An arginine on an early helix of YunG sits beside a group of leucines, setting a charged hydrogen-bond donor at the edge of a greasy surface. That surface, with its neighbouring loops, was the site for a 114-residue nanobody. All structures and changes in binding described here were computed, and none was measured.

The target, YunG from Alphaproteobacteria (possibly one domain of it): MMALALNELEGRLKSAWSVETATTWTRDNPALGQCSVTALVVNDLLGGRILKTRVGPNYHFYNLIDDTRIDLTSSQFGGQIAYEDLPASRDDAFGDTTFKQYQALRRALFLETHSAGCCSFPTLG

The starting nanobody: QVQLVESGGGLVQAEGSLRLSCLVSGDTEDELSVGWYRQAPGKQREFVARIVLGTILFYADSVRGRFTISKDNSKKTLYLQMGSLQPEDTAVYYCRLNTFGSYWGQGTQVTVSS

Predicted starting complex, target first:
Amino acid sequence: MMALALNELEGRLKSAWSVETATTWTRDNPALGQCSVTALVVNDLLGGRILKTRVGPNYHFYNLIDDTRIDLTSSQFGGQIAYEDLPASRDDAFGDTTFKQYQALRRALFLETHSAGCCSFPTLG
Amino acid sequence: QVQLVESGGGLVQAEGSLRLSCLVSGDTEDELSVGWYRQAPGKQREFVARIVLGTILFYADSVRGRFTISKDNSKKTLYLQMGSLQPEDTAVYYCRLNTFGSYWGQGTQVTVSS
């Protein structure tokens, strides 16, 4: 049930990622280098906690939301990774990105939402 | 300046329904998410439902299938339609808006009796 909403959010992120959100961005691997900036923005959107794990010489950042691990940038890897689920702060994640890149992602998501604002929302329960 | 004003709370019998409203006023051009939280006596505030990026609906497992979040952009009003209410839903319900800042309403009490 949460998976459908997360798939939609991942799609919105893929459209928003660019060289402005991480210099490693490519069309063929749009999630590459986007983990820390994405973990920060997902934390803004969904709350919860930020987690980290070691991947090679670097930390990989992702989220814990309602006791569920959420890694929306896992597609940058060629296979499965080991998740240590170490606690991380927003400061830890900002050590791996810049405020300008973080604001770029927020702005891109906002512009994407603004462009879609001409569409009606479901108003029924 | 952003202001959030909740309304629609009250006393309702178990299995009843209630609709909460949250009037959003001020400049919300940078809205990333808007939603509902609740806090029962003696418990921490918990997530209930939110609309992310204008279209993506998230619900807490405890309310999924019973509650529906919606927004009327012309009235600048966020709604929470609550059905099949149980005593465990008794709480103060808060509206929250995330932009570049985080804004909260003052809350509205919902009390579900047996």

Numbering runs sequentially along each chain, without an antibody scheme. At the start, the binder's CDR2 lay against target A5, L6, E8, L9, R12, L45, L46 and L109. Its CDR1 reached target L45 and R106, and its CDR3 met D44 and R106. Every edit was made in the binder, and each mutant was built on and compared with the reference, the best design up to that point.

## Mutant 1: T55M

Where T55M was made in CDR2, the binder's predicted affinity slipped. Threonine had hydrogen-bonded to target R12, whereas methionine only grazed R12 and E8. Binder S33 picked up a contact with target L45, but this apparently did not make up for replacing a polar partner of the arginine with a greasy one.

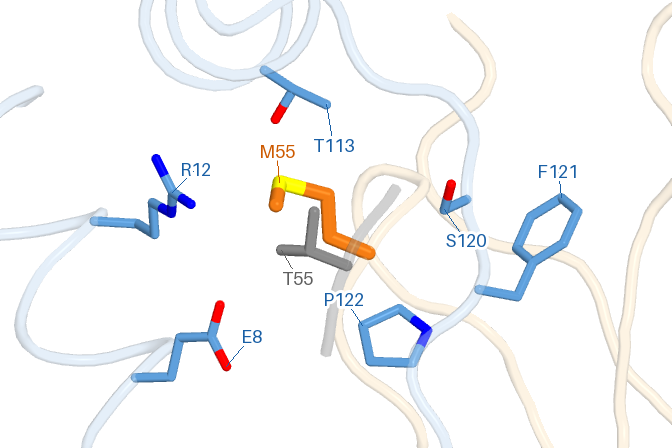
T55M near target E8 and R12, with the old side chain in gray, the new one in orange and target residues in blue. These views use one predicted model apiece and draw its polar contacts as dashes; the text goes by what most predictions agree on, which may be fewer bonds.

## Mutant 2: E31G

In the E31G variant, the modelled hold on the target was stronger. This CDR1 position only brushed target F110 before, and F110 and T123 after. The pose shifted, however: binder E29 settled against target F110, the D30 backbone hydrogen-bonded to target R106, and L32 reached target L109. Glycine's flexibility may have let its neighbours seat better. This mutant became the reference.

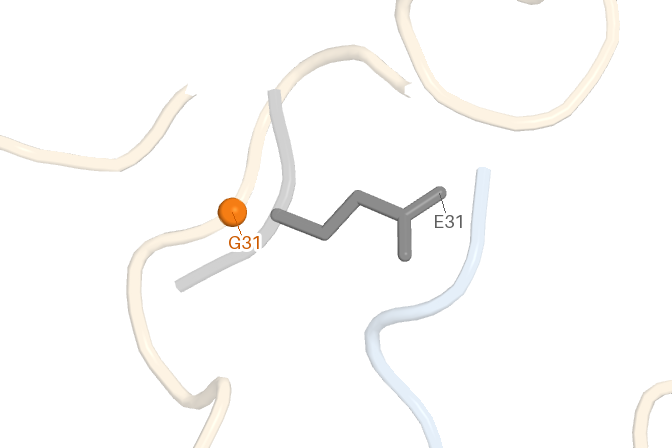
E31G, with no target residue close enough to be drawn.

## Mutant 3: F58L

Computed binding after F58L was worse than that of the reference. The CDR2 phenylalanine had rested on target A5, L6 and L46, while leucine lost L6 and scarcely reached the other two. Both side chains are hydrophobic, so the ring's breadth probably mattered for spanning this patch.

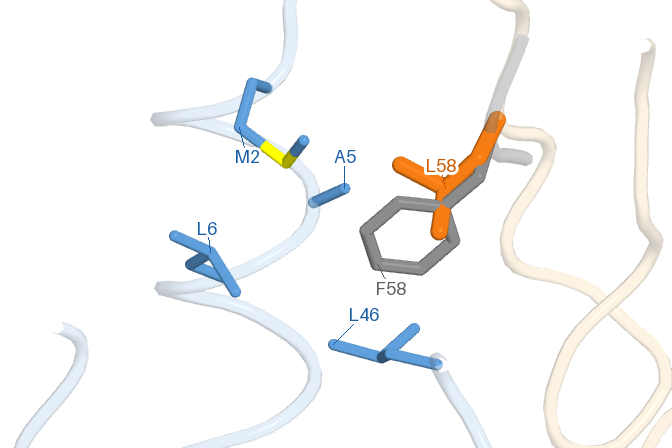
F58L with target M2, A5, L6 and L46.

## Mutant 4: I56F

With I56F in CDR2, predicted affinity fell sharply. Isoleucine had fitted against target A5, E8 and L9. The mutant could not be placed with confidence, so its contacts are unknown, though a rigid ring may simply have been too bulky for that face of the helix.

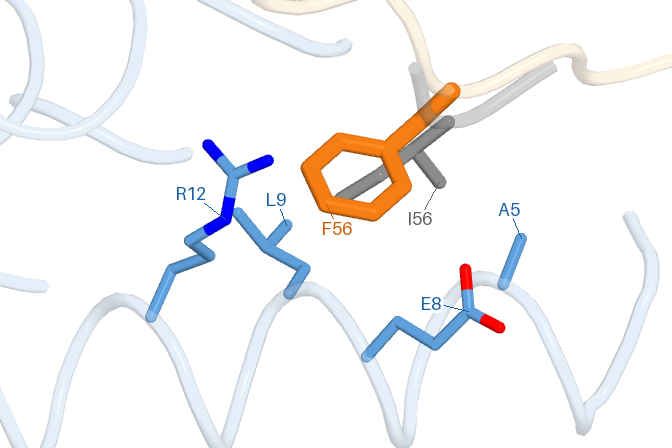
I56F with target A5, E8, L9 and R12.

## Mutant 5: L32D, L53F, L57A and F58L

In the variant combining L32D in CDR1 with L53F, L57A and F58L in CDR2, the expected hold was far weaker, and no reliable pose emerged. Binder L32 had lain against target L45, R106, L109 and F110, and L53 against R12 and L109, while L57 was peripheral. A charge at the largely greasy position 32 was a plausible liability, and F58L had already been unfavourable alone, but the loss could not be pinned on any one edit.

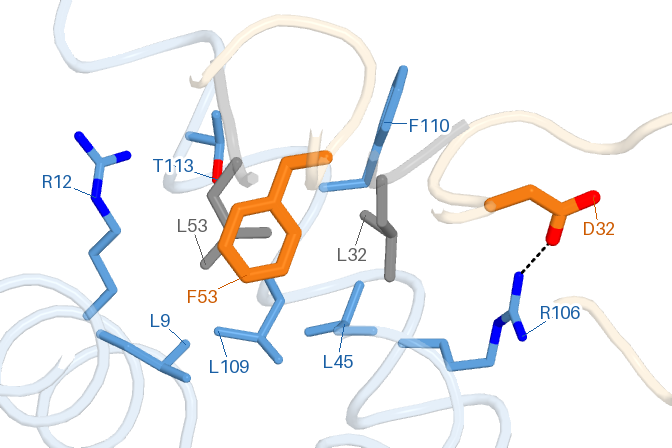
L53F and L32D with target R12, L45, R106, L109 and F110.

## Mutant 6: L57I

Predicted binding after L57I was on par with that of the reference. Either side chain at this CDR2 position only skimmed target A5, which probably left little for a change in branching to disturb. The contacts of binder E29 with target F110 and binder L32 with target L109 dropped out at no evident cost.

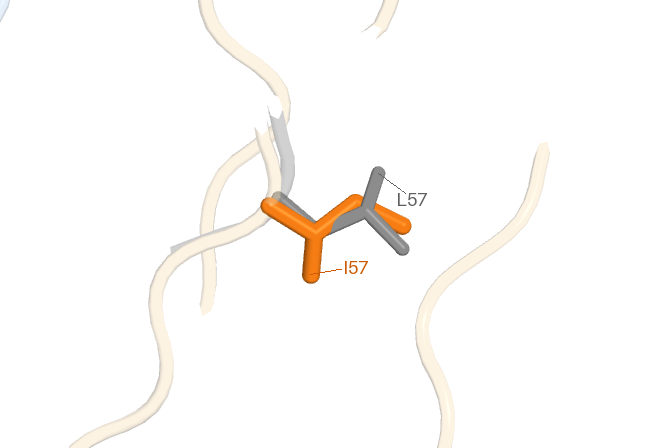
L57I, with no target residue near enough to appear.

## Mutant 7: T28G

Where T28G was made in CDR1, modelled affinity was preserved. Threonine had hydrogen-bonded to target T123 through both backbone and side chain, and glycine merely brushed P122. Binder E29, D30 and F100 also lost contacts with target F110, R106 and Q103, respectively. The contacts did not explain this tolerance, though bonds to a possibly mobile tail may be worth little.

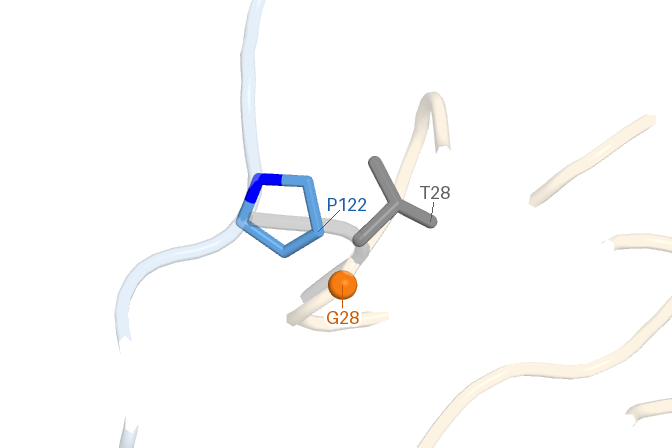
T28G near target P122, with the old binder laid onto the new pose.

## Mutant 8: G54R

In the G54R variant, the computed hold was essentially unchanged. The CDR2 glycine had hardly met target T113. Arginine lay along T113 and H114 and hydrogen-bonded to H114 and the C119 backbone. In CDR1, binder D30 gained target F110 but lost its bond to R106, while E29 left F110 and L32 left L109. Gains and losses may have cancelled, and the reference stayed.

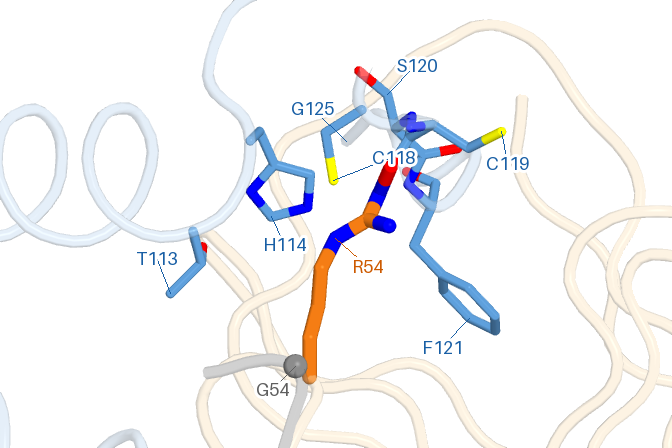
G54R with target T113, H114 and C119.

## Mutant 9: L53Q

Binding after L53Q in CDR2 was predicted to be far worse than that of the reference. Glutamine kept leucine's backbone bond to target R12 and its packing against R12 and L109, and added hydrogen bonds to T113 and the L109 backbone. Binder I56 gained target R12, and E29 lost target F110.

On contacts alone this looked like an improvement. A likely explanation for the loss is that an amide pays to shed its water in a hydrophobic spot, and the new bonds did not repay that cost.

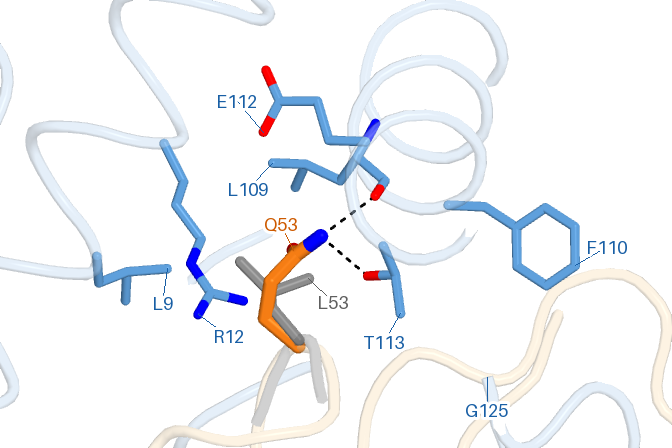
L53Q with target L9, R12, L109 and T113.

## Mutant 10: D30G, V34I, T99S and S102V

Where D30G and V34I in CDR1 were joined by T99S and S102V in CDR3, predicted affinity climbed. Positions 30 and 99 kept their backbone bonds to target R106, which need no particular side chain. Position 34 stayed against target L124, and 102 still had no lasting contact. Binder N73 gained target F121, while F100 left target Q103 and R106. These changes offered no clear explanation, and no edit could be credited alone. The whole set passed into the new reference.

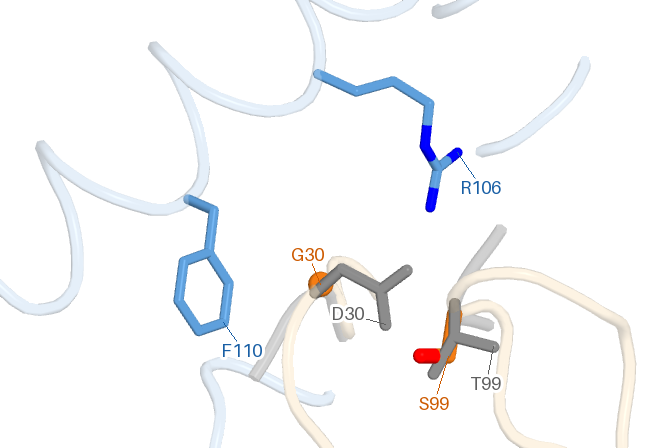
D30G and T99S with target R106 and F110.

## Mutant 11: T55D

In the T55D variant, the expected hold stayed about the same. By this stage the CDR2 threonine only grazed target E8 and R12, and aspartate formed a salt bridge with R12. Binder I56 also reached R12, and T28 bonded to the backbone of target P122. Competition from water, or repulsion from target E8, may have offset the charge pairing. The edit was not kept.

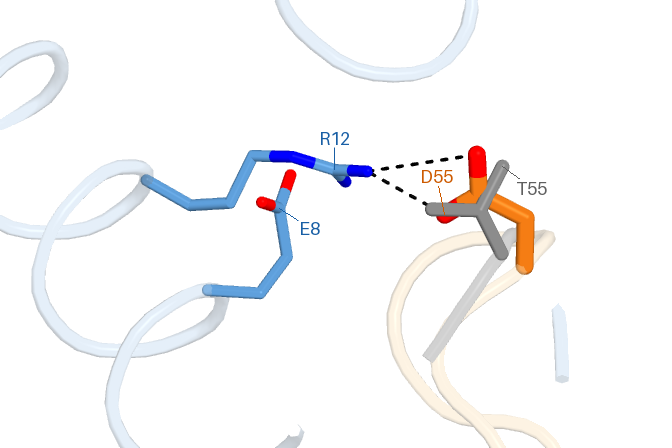
T55D with target E8 and R12.

## Mutant 12: E29L, G31E, S33A and S99I

Modelled binding after E29L, G31E and S33A in CDR1, with S99I in CDR3, was worse than that of the reference. Position 29 still met target F110, 33 still met L45, and 99 kept its backbone bond to R106. The restored E31 only skimmed target F110, T113 and H114. The pose moved, parting binder I34 from target L124 and breaking the bond from binder N98 to target R106. Reversing the favourable E31G was a reasonable suspect, but this mutant did not isolate it.

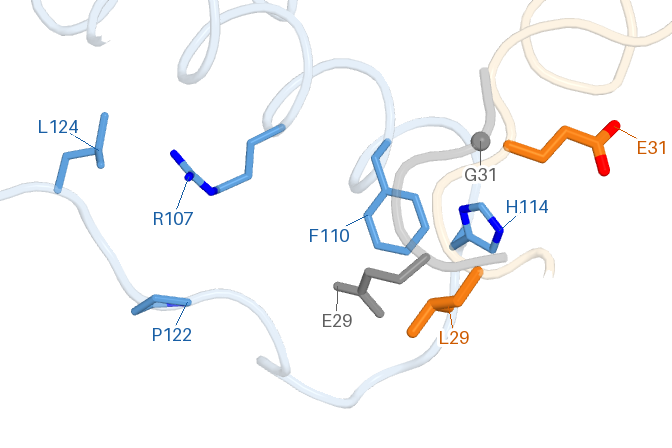
E29L and G31E with target R107, F110, H114, P122 and L124.

## Mutant 13: G101T

With G101T in CDR3, computed affinity held level. Neither residue made a persistent contact with the target, so the added side chain presumably had nothing there to grip or obstruct.

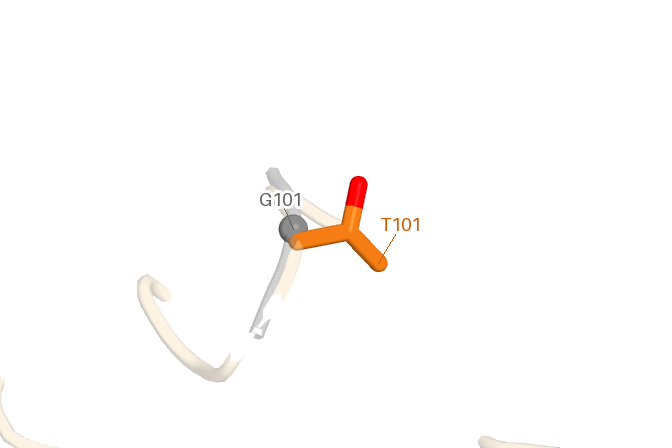
G101T, with no target residue within drawing range.

## Mutant 14: I56M

In the I56M variant, the predicted hold was weaker. Methionine covered the same target residues as the CDR2 isoleucine, A5, E8 and L9, but binder F58 lost target L6. Taken with I56F, this suggested that a compact, branched shape suited the position and helped the nearby ring sit properly.

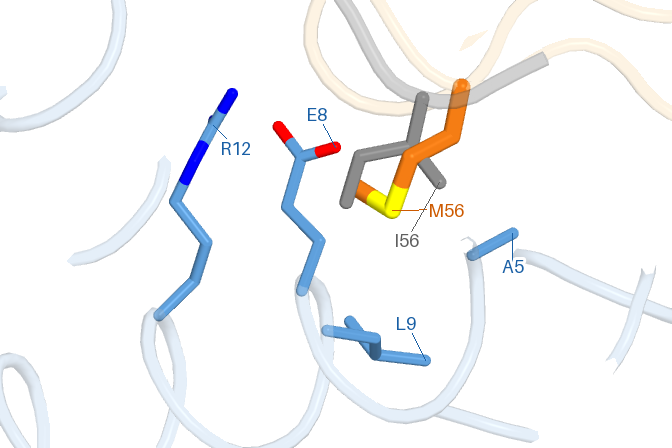
I56M with target A5, E8, L9 and R12.

## Mutant 15: T55L

Expected binding after T55L in CDR2 was far worse than that of the reference. Where threonine had lightly touched target E8 and R12, leucine leaned on C118, and the backbone of binder L53 lost its bond to target R12. A hydrophobic neighbour may have disturbed the arginine's position.

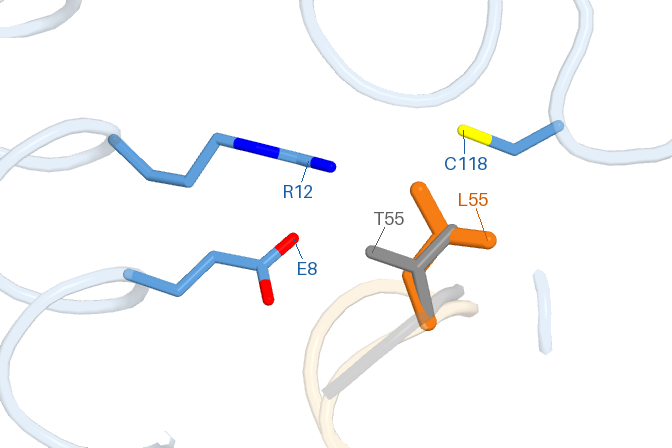
T55L with target E8, R12 and C118.

## Mutant 16: S33A, T55D, N98L and S99P

Where S33A in CDR1 and T55D in CDR2 were combined with N98L and S99P in CDR3, modelled affinity dropped. A33 stayed on target L45, and D55 again paired with target R12. Binder N98 had hydrogen-bonded to target R106 and the D44 backbone, whereas leucine only brushed D44 and L45. Proline, which has no backbone NH, lay against target D44 and R106 without the bond that serine had made to R106.

Binder I34 and I56 gained target F121 and R12, respectively, and L32 lost L109. Since T55D alone had been neutral, the lost CDR3 bonds were a plausible cause, though neither edit there was tested singly.

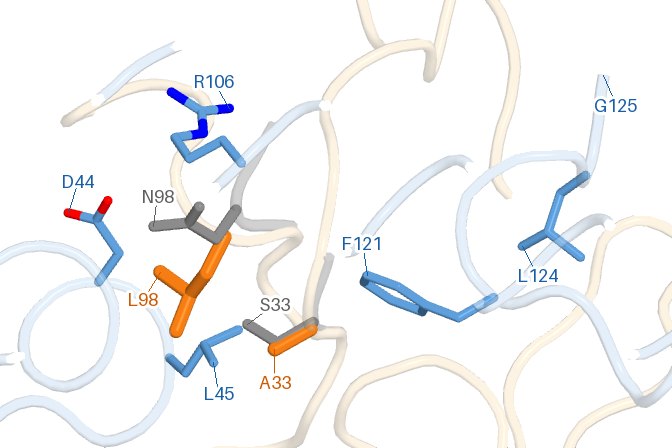
N98L and S33A with target D44, L45, R106 and F121.

## Mutant 17: T55I

In the T55I variant, the computed hold was much weaker. Isoleucine pressed on target R12 and C118, where the CDR2 threonine had only skirted E8 and R12. Binder I34 moved from target L124 to F121, and the L53 backbone again lost its bond to R12. Isoleucine branches as threonine does, so its extra bulk and lack of polarity were the likelier problems, consistent with the methionine and leucine results.

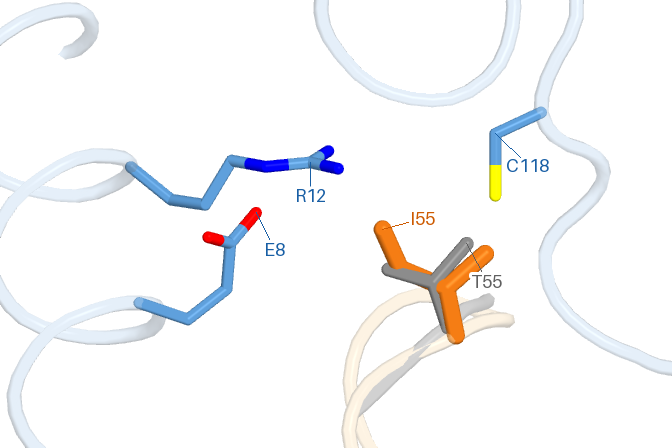
T55I with target E8, R12 and C118.

## Mutant 18: S33A

Predicted binding after S33A alone was better than that of the reference. Both residues at this CDR1 position rested on target L45, so the contacts showed no difference. Removing a hydroxyl beside a leucine may have made the surface easier to bury. The edit had been present in two unfavourable combinations, where its companions apparently masked the benefit. This mutant became the reference.

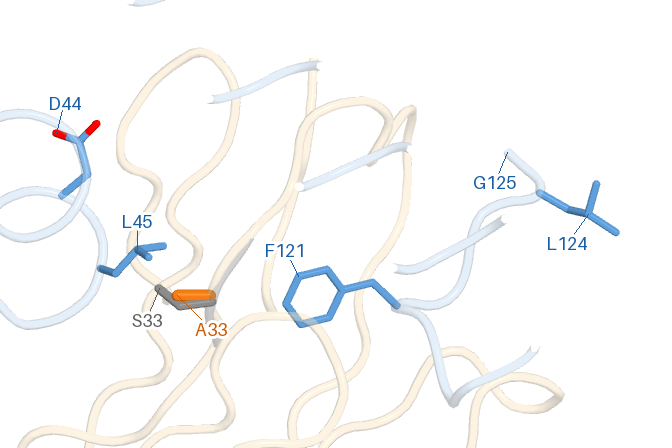
S33A with target D44, L45, F121 and L124.

## Mutant 19: L32W

Where L32W was made in CDR1, expected affinity fell steeply. Leucine had nestled among target L45, R106, L109 and F110, but tryptophan kept only L45 and R106, and the pose shifted. Binder E29 lost target F110, G30 lost its backbone bond to R106, and R50 lost its bond to the L45 backbone. Binder F100 gained target L124. The indole was probably too large for the space.

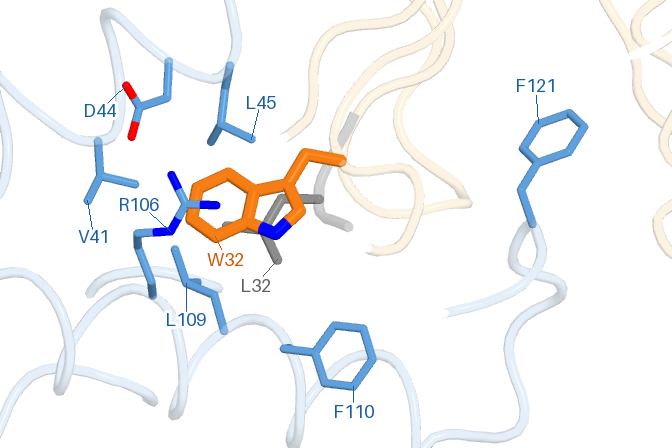
L32W with target L45, R106, L109 and F110.

## The best design

Mutant 18 was the best overall, carrying D30G, E31G, S33A, V34I, T99S and S102V. It was predicted to bind far better than the starting nanobody, with a confidently modelled interface.

Its sequence: QVQLVESGGGLVQAEGSLRLSCLVSGDTEGGLAIGWYRQAPGKQREFVARIVLGTILFYADSVRGRFTISKDNSKKTLYLQMGSLQPEDTAVYYCRLNSFGVYWGQGTQVTVSS

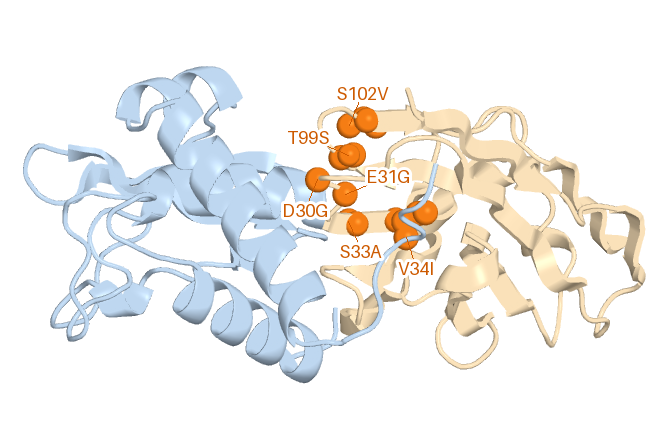
The final complex, with the target in pale blue, the binder in pale orange and side chains that differ from the start as orange spheres.

## What this target wanted

The predictions favoured closely sized hydrophobic side chains at the centre of the interface. These were binder L32 among target L45, R106, L109 and F110, L53 against R12 and L109, I56 on A5, E8 and L9, and the F58 ring across A5, L6 and L46. Small residues were favoured in CDR1, with glycine at 31 and alanine at 33.

Around that core, the best model had hydrogen bonds from the binder's 30 and 99 backbones to target R106, from N98 to R106 and the D44 backbone, and from the L53 backbone to R12. Binder R50, never edited, bonded to the backbone of target L45 and L46. Position 55 did best with a small polar residue, threonine or aspartate, while 28, 54, 57 and 101 each tolerated the edit tried.

The predictions argued against large rings at 32 or 56, methionine at 56, leucine at 58, a polar amide at 53 and hydrophobic side chains at 55. Less certainly, they discouraged giving up the hydrogen bonds at 98 and 99. Throughout, they favoured preserving the fit of the hydrophobic core over adding polar contacts around it.